# Substitutions in a minibinder against toxin RelE

## The starting interface

The starting design is a 92-residue minibinder that lays its second and third helices against toxin RelE from Prolixibacteraceae.

Target sequence: MNDVFLLDSFKHDAKRLIKKYRSLKHELEAFISETESKGAQGVALGGGLFKARLAVRSKGKGKSGGMRIVSYQEIILASENNVIYLVAIYDKSEVSSIDSKHINQILKNFGAR

Starting binder sequence: LDREYTAEELIAMQEEVIAKGERGEITDADIELGWEILRRLRKIFLALVIRADEHEIADDSPAGRHINYLLSRMQDVLKAFFAILRAIQAQQ

Co-folded model of the target and the binder:
């Protein structure tokens, strides 16, 4: 099993996007549940980071960008589970890519790096 | 935990776990409790965000400010608990 936690950076982005895309709250709940059972999703970026695609019904099928979730996986010896932090969520149609310096700063501010 | 707790109760309980960790008095049972509290808070966090959106609660309203205050406190105890665990791990 995997423990999933949402960082403030993710929370702020998710609140904005949930207002824009009404179905997103459901897709996000499913993503968290799947992450708890299967672990970090998507392409490994190195350094414990992963980038996953999230299909969002209220964006429509023709949007090639969809949404992306950046997560960070950490192993803590006092835990029975991997810990996975949801660090960022972004709409590919608004942002072409996420700045790795920004992600690293979020993790440093949280104390994970 | 033997019942359902409010967000405020869970935060206060986690603050005590953190205080024990900062004093170097934390036990394995305290760590296990800290994990369970954080798992419950994560579920409450998501529910609060979704409910605030469904009820169109403005961030600058009294209810919206209270919700955002709780979400901020949840982040504080999350960060502090993991800082304690990382410190324990580093001592090994």
């Amino acid at each position: 099993m995997n423990d999933v936690f949402l960082l403030d950076s993710f929370k702020h982005d998710a609140k904005r996007l949930i207002k824009k895309y009404r179905s997103l709250k459901h897709e996000l709940e499913a993503f968290i549940s799947e992450t708890e059972s299967k672990g970090a999703q998507g392409v490994a970026l190195g350094g414990g980071l992963f980038k996953a695609r999230l299909a969002v019904r209220s964006k429509g099928k023709g949007k090639s960008g969809g949404m992306r979730i950046v997560s960070y996986q950490e192993i803590i010896l006092a835990s029975e589970n991997n810990v996975i932090y949801l660090v960022a969520i972004y709409d590919k149609s608004e942002v072409s890519s996420i700045d790795s310096k920004h992600i690293n700063q979020i993790l440093k501010n949280f104390g994970a790096r | 935990l033997d019942r359902e707790y409010t967000a405020e109760e869970l935060i206060a309980m986690q603050e005590e776990v953190i205080a024990k960790g900062e004093r170097g008095e934390i036990t394995d049972a305290d760590i296990e409790l800290g994990w369970e509290i954080l798992r419950r808070l994560r579920k409450i966090f998501l529910a609060l965000v979704i409910r605030a959106d469904e009820h169109e609660i403005a961030d600058d309203s009294p209810a919206g400010r209270h919700i955002n205050y709780l979400l901020s406190r949840m982040q504080d105890v999350l960060k502090a608990f993991f800082a304690i665990l990382r410190a324990i791990q580093a001592q090994q």

Every structure and binding outcome here is computed, not measured. Residues belong to the binder unless identified as the target's.

Binder W35, L38, L78 and F82 gather around F5 on a target strand, while R39, R42 and R86 form salt bridges with target D3, E36 and E74, respectively. The far end of helix 2 and the following loop meet a lysine-rich helical surface, where E54 pairs with target K25 and D59 with target K15. Each candidate is built from, and compared with, the incumbent, the best design so far.

## The C-terminus and the lysine-rich surface

The Q92M variant is predicted to leave the binder about as able to bind the target. The terminal glutamine only grazes target L77. Methionine rests more fully against it, but a contact at a possibly mobile chain end may be worth little. Q92 stays.

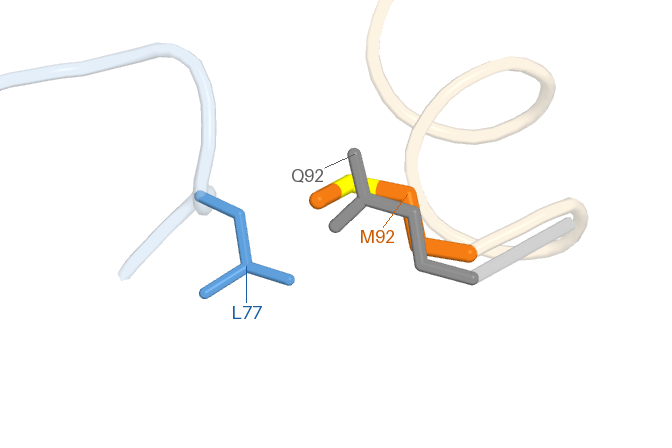
Q92M beside target L77, with the old side chain in gray, the new one in orange and target residues in blue. Throughout, dashed lines are the polar contacts of just the one model drawn; the description keeps to bonds found in a majority of the models.

The predicted effect of I50R is a far weaker interaction. I50, on helix 2, lies against target K25 and E29, whereas the arginine candidate cannot be placed reliably. A long, positive side chain plausibly suits this lysine-rich surface poorly, and I50 is retained.

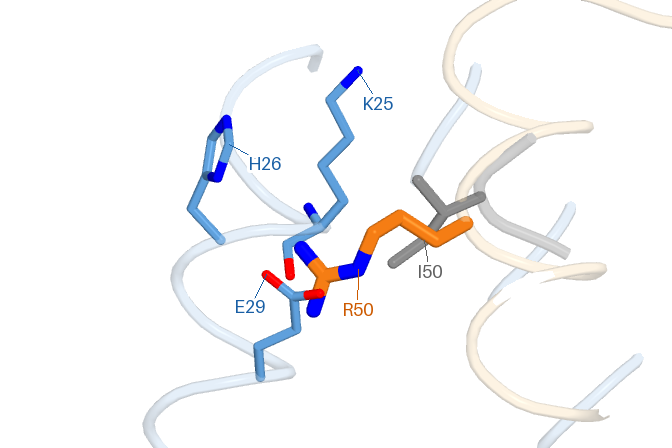
I50R overlaid on the incumbent's pose, with target K25, H26 and E29.

With E54D and D59R together, modelled binding is sharply down against the incumbent. The original acids pair with target K25 and K15, and the candidate has no dependable bound structure. Shortening one acid and reversing the other's charge could disrupt both salt bridges, though their effects cannot be separated. Neither is kept.

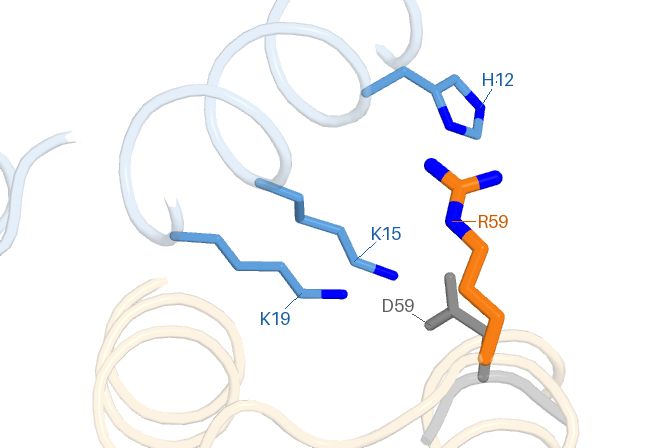
D59R overlaid on the incumbent's pose, with target H12, K15 and K19.

In this model, D53A appears to leave the binder better at binding the target. On helix 2, aspartate touches target I18, while alanine meets both I18 and K15. Nearby, V49, E54 and E56 gain packing against target K11, K25 and K19, although losses include the hydrogen bond from N68 to target K15. A small nonpolar group probably sits against isoleucine more comfortably than a carboxylate does. This candidate becomes the incumbent.

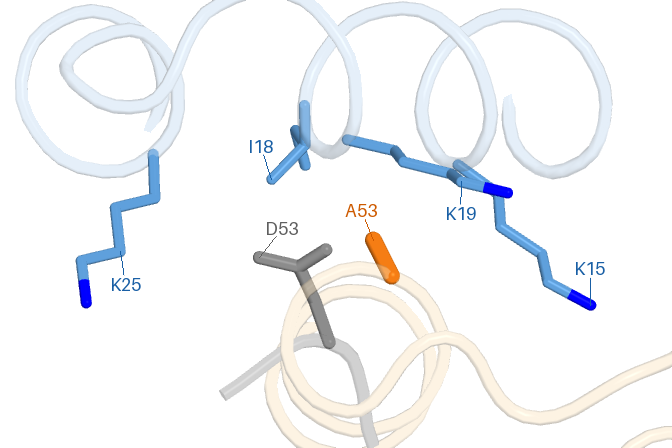
D53A among target K15, I18, K19 and K25.

With D59T, predicted binding falls steeply. The loop aspartate pairs with target K15, and no trustworthy placement emerges with neutral threonine. This single substitution suggests that the salt bridge matters, although aspartate may also shape the loop. D59 stays.

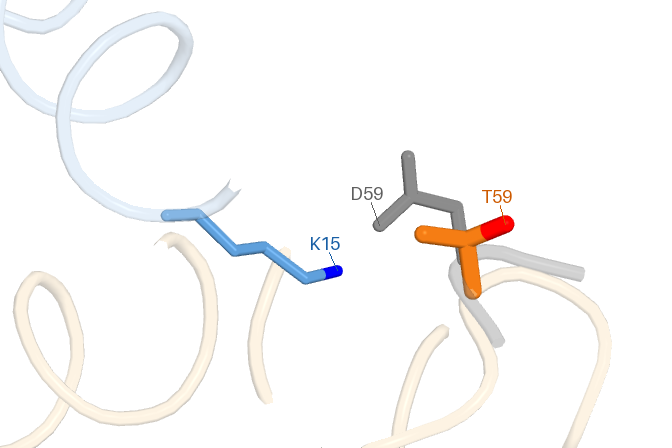
D59T overlaid on the incumbent's pose, with target K15.

## Helix 2 and its neighbours

The L38M variant is expected to leave the binder better able to bind the target. Both side chains lie against target F5, while elsewhere R86 gains contact with target A112 and Q75 loses contact with target F110. Flexible methionine may fit the ring better than leucine, but the contacts do not clearly explain the gain. M38 is carried forward.

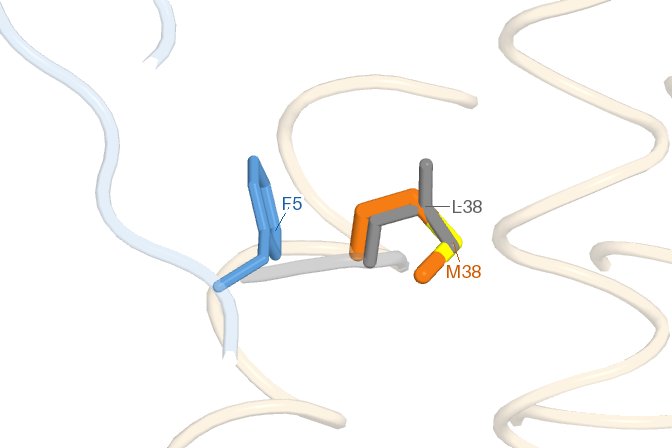
L38M beside target F5.

The main point about I50K is that it greatly weakens the predicted interaction. Isoleucine rests against target K25, and the lysine candidate yields no reliable complex. As with arginine, the likely problem is a positive charge replacing a nonpolar contact beside a target lysine. The incumbent stands.

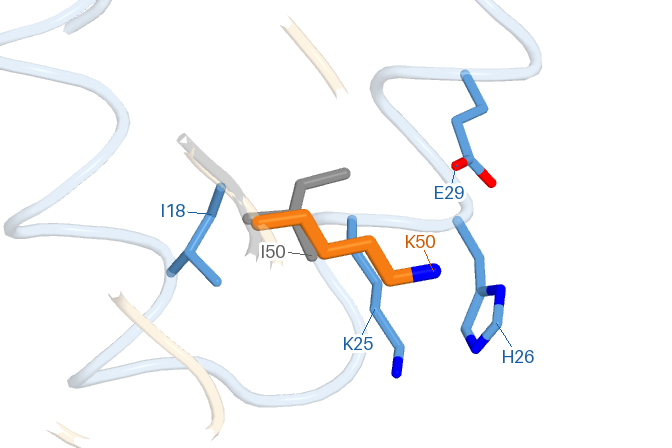
I50K overlaid on the incumbent's pose, with target I18, K25, H26 and E29.

R39Y with Q75R puts computed binding far below the incumbent's. R39 forms a salt bridge with target D3, and Q75, on helix 3, hydrogen-bonds to the backbone of target L6 and D8. The candidate's placement is too uncertain to assign new contacts. Loss of the charge pair, crowding by the new arginine, or both could be responsible. Neither is adopted.

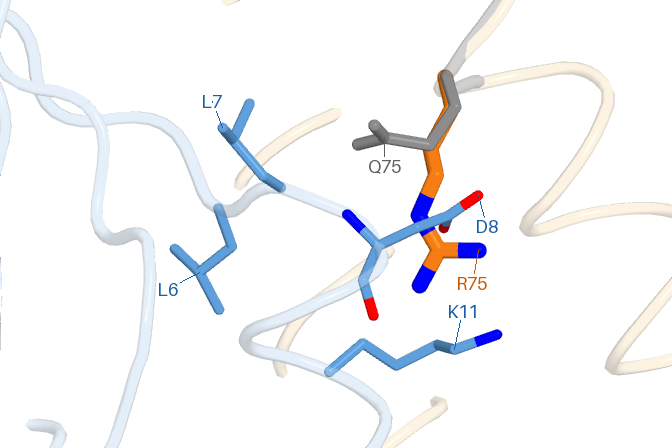
Q75R overlaid on the incumbent's pose, with target L6, L7, D8 and K11.

In the model, W35F with F45S appears to make the binder better at binding. F35 keeps tryptophan's contacts with target S79 and V83 but gives up those with D3 and F5. S45 only brushes target L6 and K11, where phenylalanine packed. Meanwhile I31, L46 and V49 gain contacts with target A78, L6 and A14, and helix 3 loses some of its own. Smaller side chains may let helix 2 settle more favorably, but neither substitution can be credited alone. Both enter the incumbent.

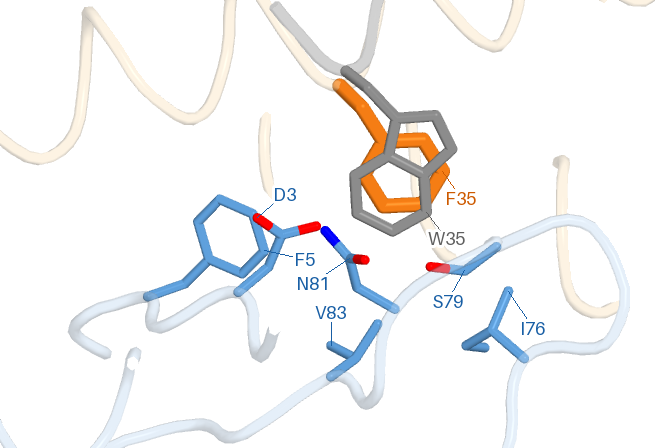
W35F with target D3, F5, I76, S79, N81 and V83.

## The helix 3 face

With L71P and K79E, predicted binding goes down. Position 71 stays at the fringe of the interface, and E79 keeps contact with target F110 but lacks lysine's hydrogen bond to the backbone of target N109. Proline may distort helix 3, and glutamate cannot donate that bond, but their shares are unresolved. Both are dropped.

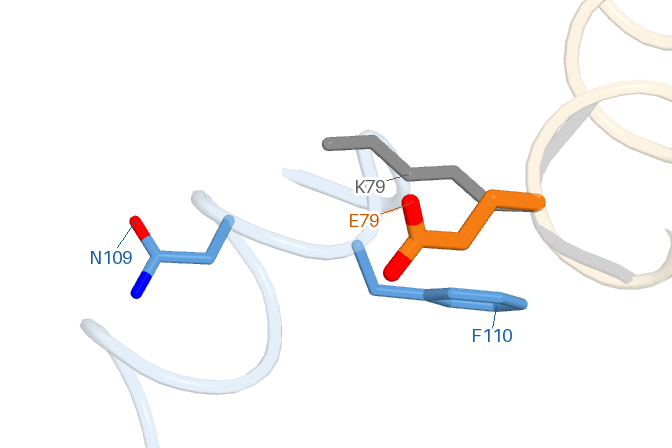
K79E beside target N109 and F110.

The K79N variant is predicted to be about as able to bind as the incumbent. Asparagine also touches target F110 without bonding to target N109, while R86 shifts its backbone hydrogen bond from target G111 to F110. The lysine's bond therefore seems dispensable, though K79 remains in place.

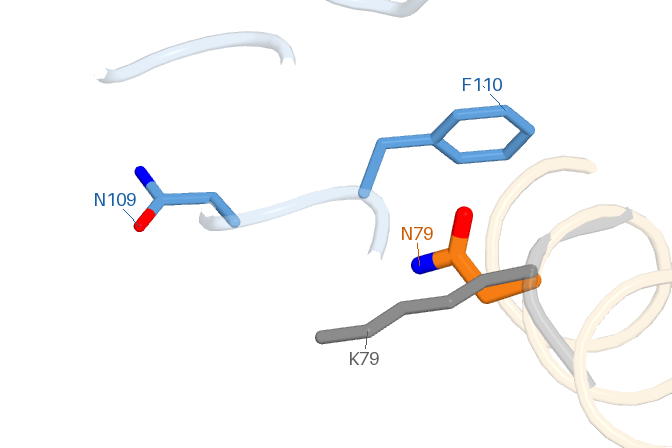
K79N beside target N109 and F110.

Q89M leaves the modelled interaction essentially alone. Glutamine hydrogen-bonds to the backbone of target I75 and L77, whereas methionine nestles against target I76 and L77. Nonpolar packing may offset the lost bonds on this hydrophobic loop. Q89 is retained.

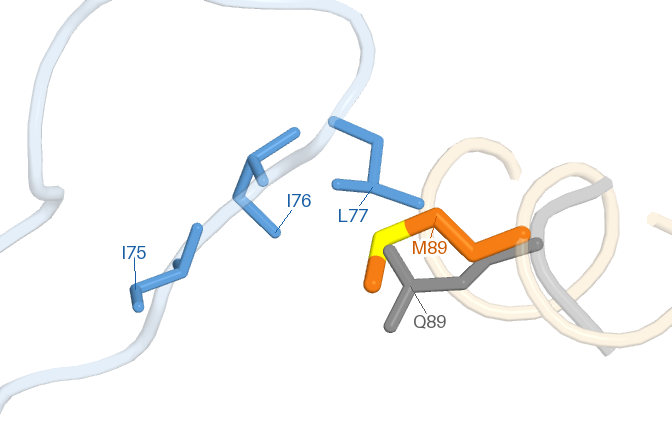
Q89M with target I75, I76 and L77.

## Around the target's strands and the interface rim

For R42K, computed binding is flat against the incumbent. Lysine preserves the salt bridge from helix 2 to target E36 and the hydrogen bond to the backbone of target V4, though it no longer reaches target L6. Either positive side chain apparently serves, and R42 stays.

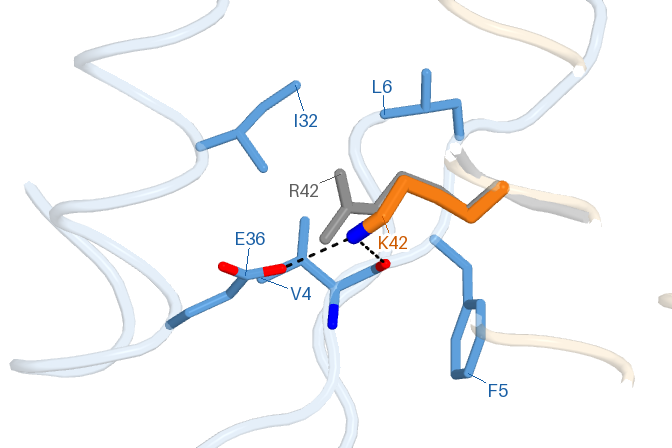
R42K with target V4, F5, L6, I32 and E36.

In this model, R39A with E56D appears to leave the binder no better or worse at binding. Alanine gives up the salt bridge to target D3, while loop position 56 exchanges packing against target K19 for a salt bridge to target R22. The effects may cancel, or both may be small. Neither is carried forward.

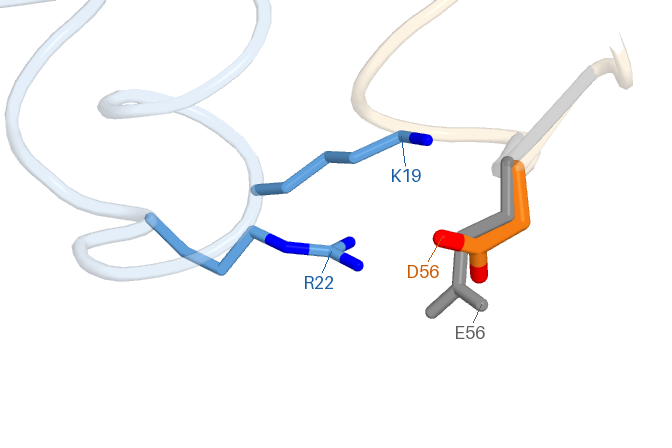
E56D beside target K19 and R22.

With I31P, predicted binding stays put. Both residues contact target A78, and F35 picks up contact with target F5. Proline is probably tolerated because it lies near the start of helix 2, where its missing backbone hydrogen costs little. The incumbent keeps I31.

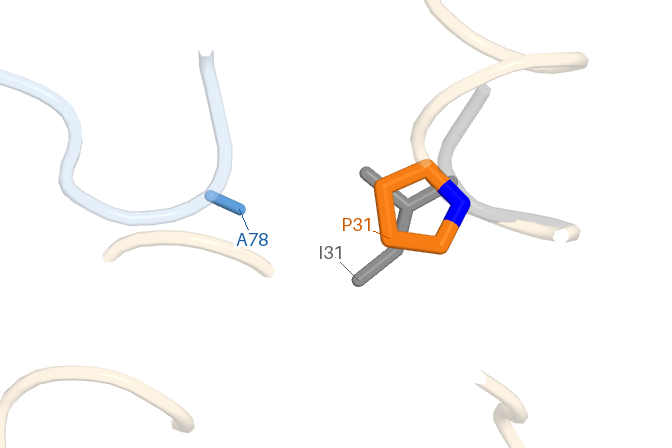
I31P beside target A78.

The candidate combining M38N and Q75I is expected to bind about as well as the incumbent. N38 still meets target F5. At position 75, isoleucine loses the hydrogen bond to the backbone of target D8 but lies against target L7 and D8. Added packing may compensate, although the individual effects are unknown. Neither is kept.

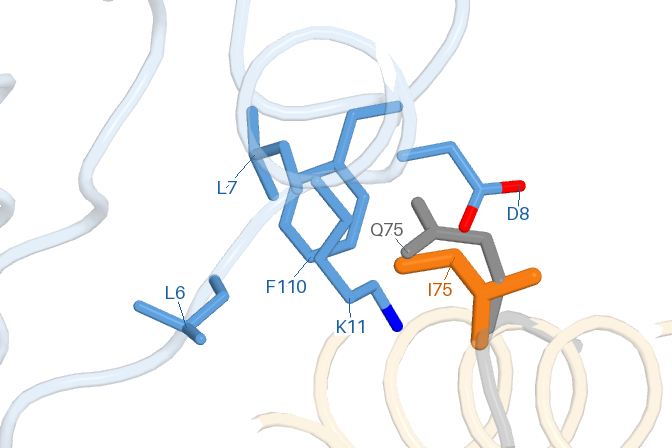
Q75I with target L6, L7, D8, K11 and F110.

M38V leaves the predicted interaction much as it is. Valine maintains the contact with target F5, so methionine seems not to be uniquely suited here, despite its advantage over leucine in an earlier background. M38 stays.

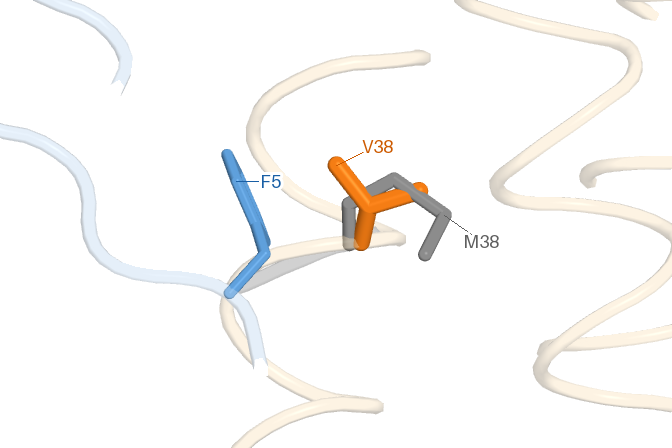
M38V beside target F5.

For L46S, modelled binding is level with the incumbent. Serine, on helix 2, gives up most of leucine's contact with target L6, and R42 loses its bond to the backbone of target V4, while I50 regains contact with target E29. The contacts do not explain why the losses cost so little. L46 is retained.

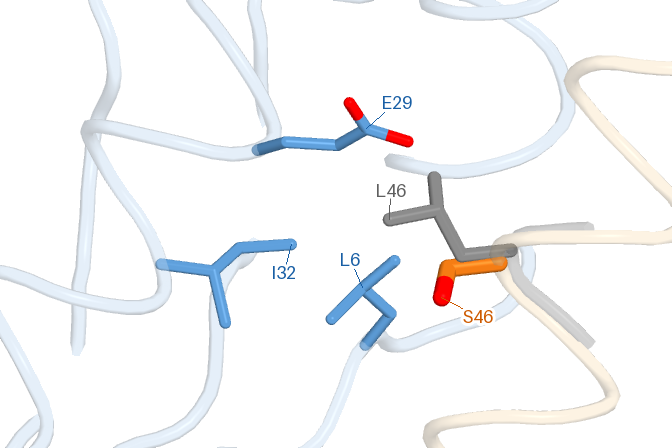
L46S with target L6, E29 and I32.

## The whole interface

The best design carries W35F, L38M, F45S and D53A. Its predicted binding is far better than the starting design's, and its interface is modelled with confidence.

Final binder sequence: LDREYTAEELIAMQEEVIAKGERGEITDADIELGFEIMRRLRKISLALVIRAAEHEIADDSPAGRHINYLLSRMQDVLKAFFAILRAIQAQQ

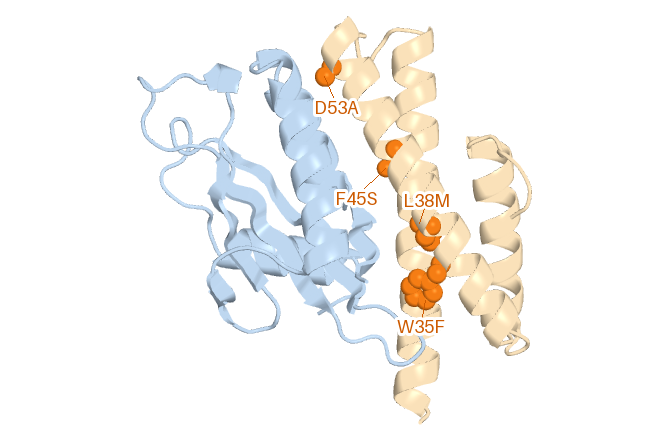
The final complex, with the target in pale blue, the binder in pale orange and side chains that differ from the start as orange spheres.

Along the target's lysine-rich helices, the predictions favor compact nonpolar residues at binder positions 49, 50 and 53, with acids at 59 and probably 54 to pair with target K15 and K25. They disfavor positive charge at 50 and loss of the aspartate at 59. They also favor the smaller F35 and S45 as a pair.

Around target F5 and I76, the modelled interface rests on hydrophobic binder residues M38, L78, F82 and L85, flanked by positive side chains at 42 and 86 that meet target E36 and E74. Positions 49, 78, 82, 85 and 86 are never varied, so their roles are inferred from contacts alone. Positions 31, 38, 42, 46, 79, 89 and 92 accept the single substitutions tried. The predictions argue against combining R39Y with Q75R, or L71P with K79E.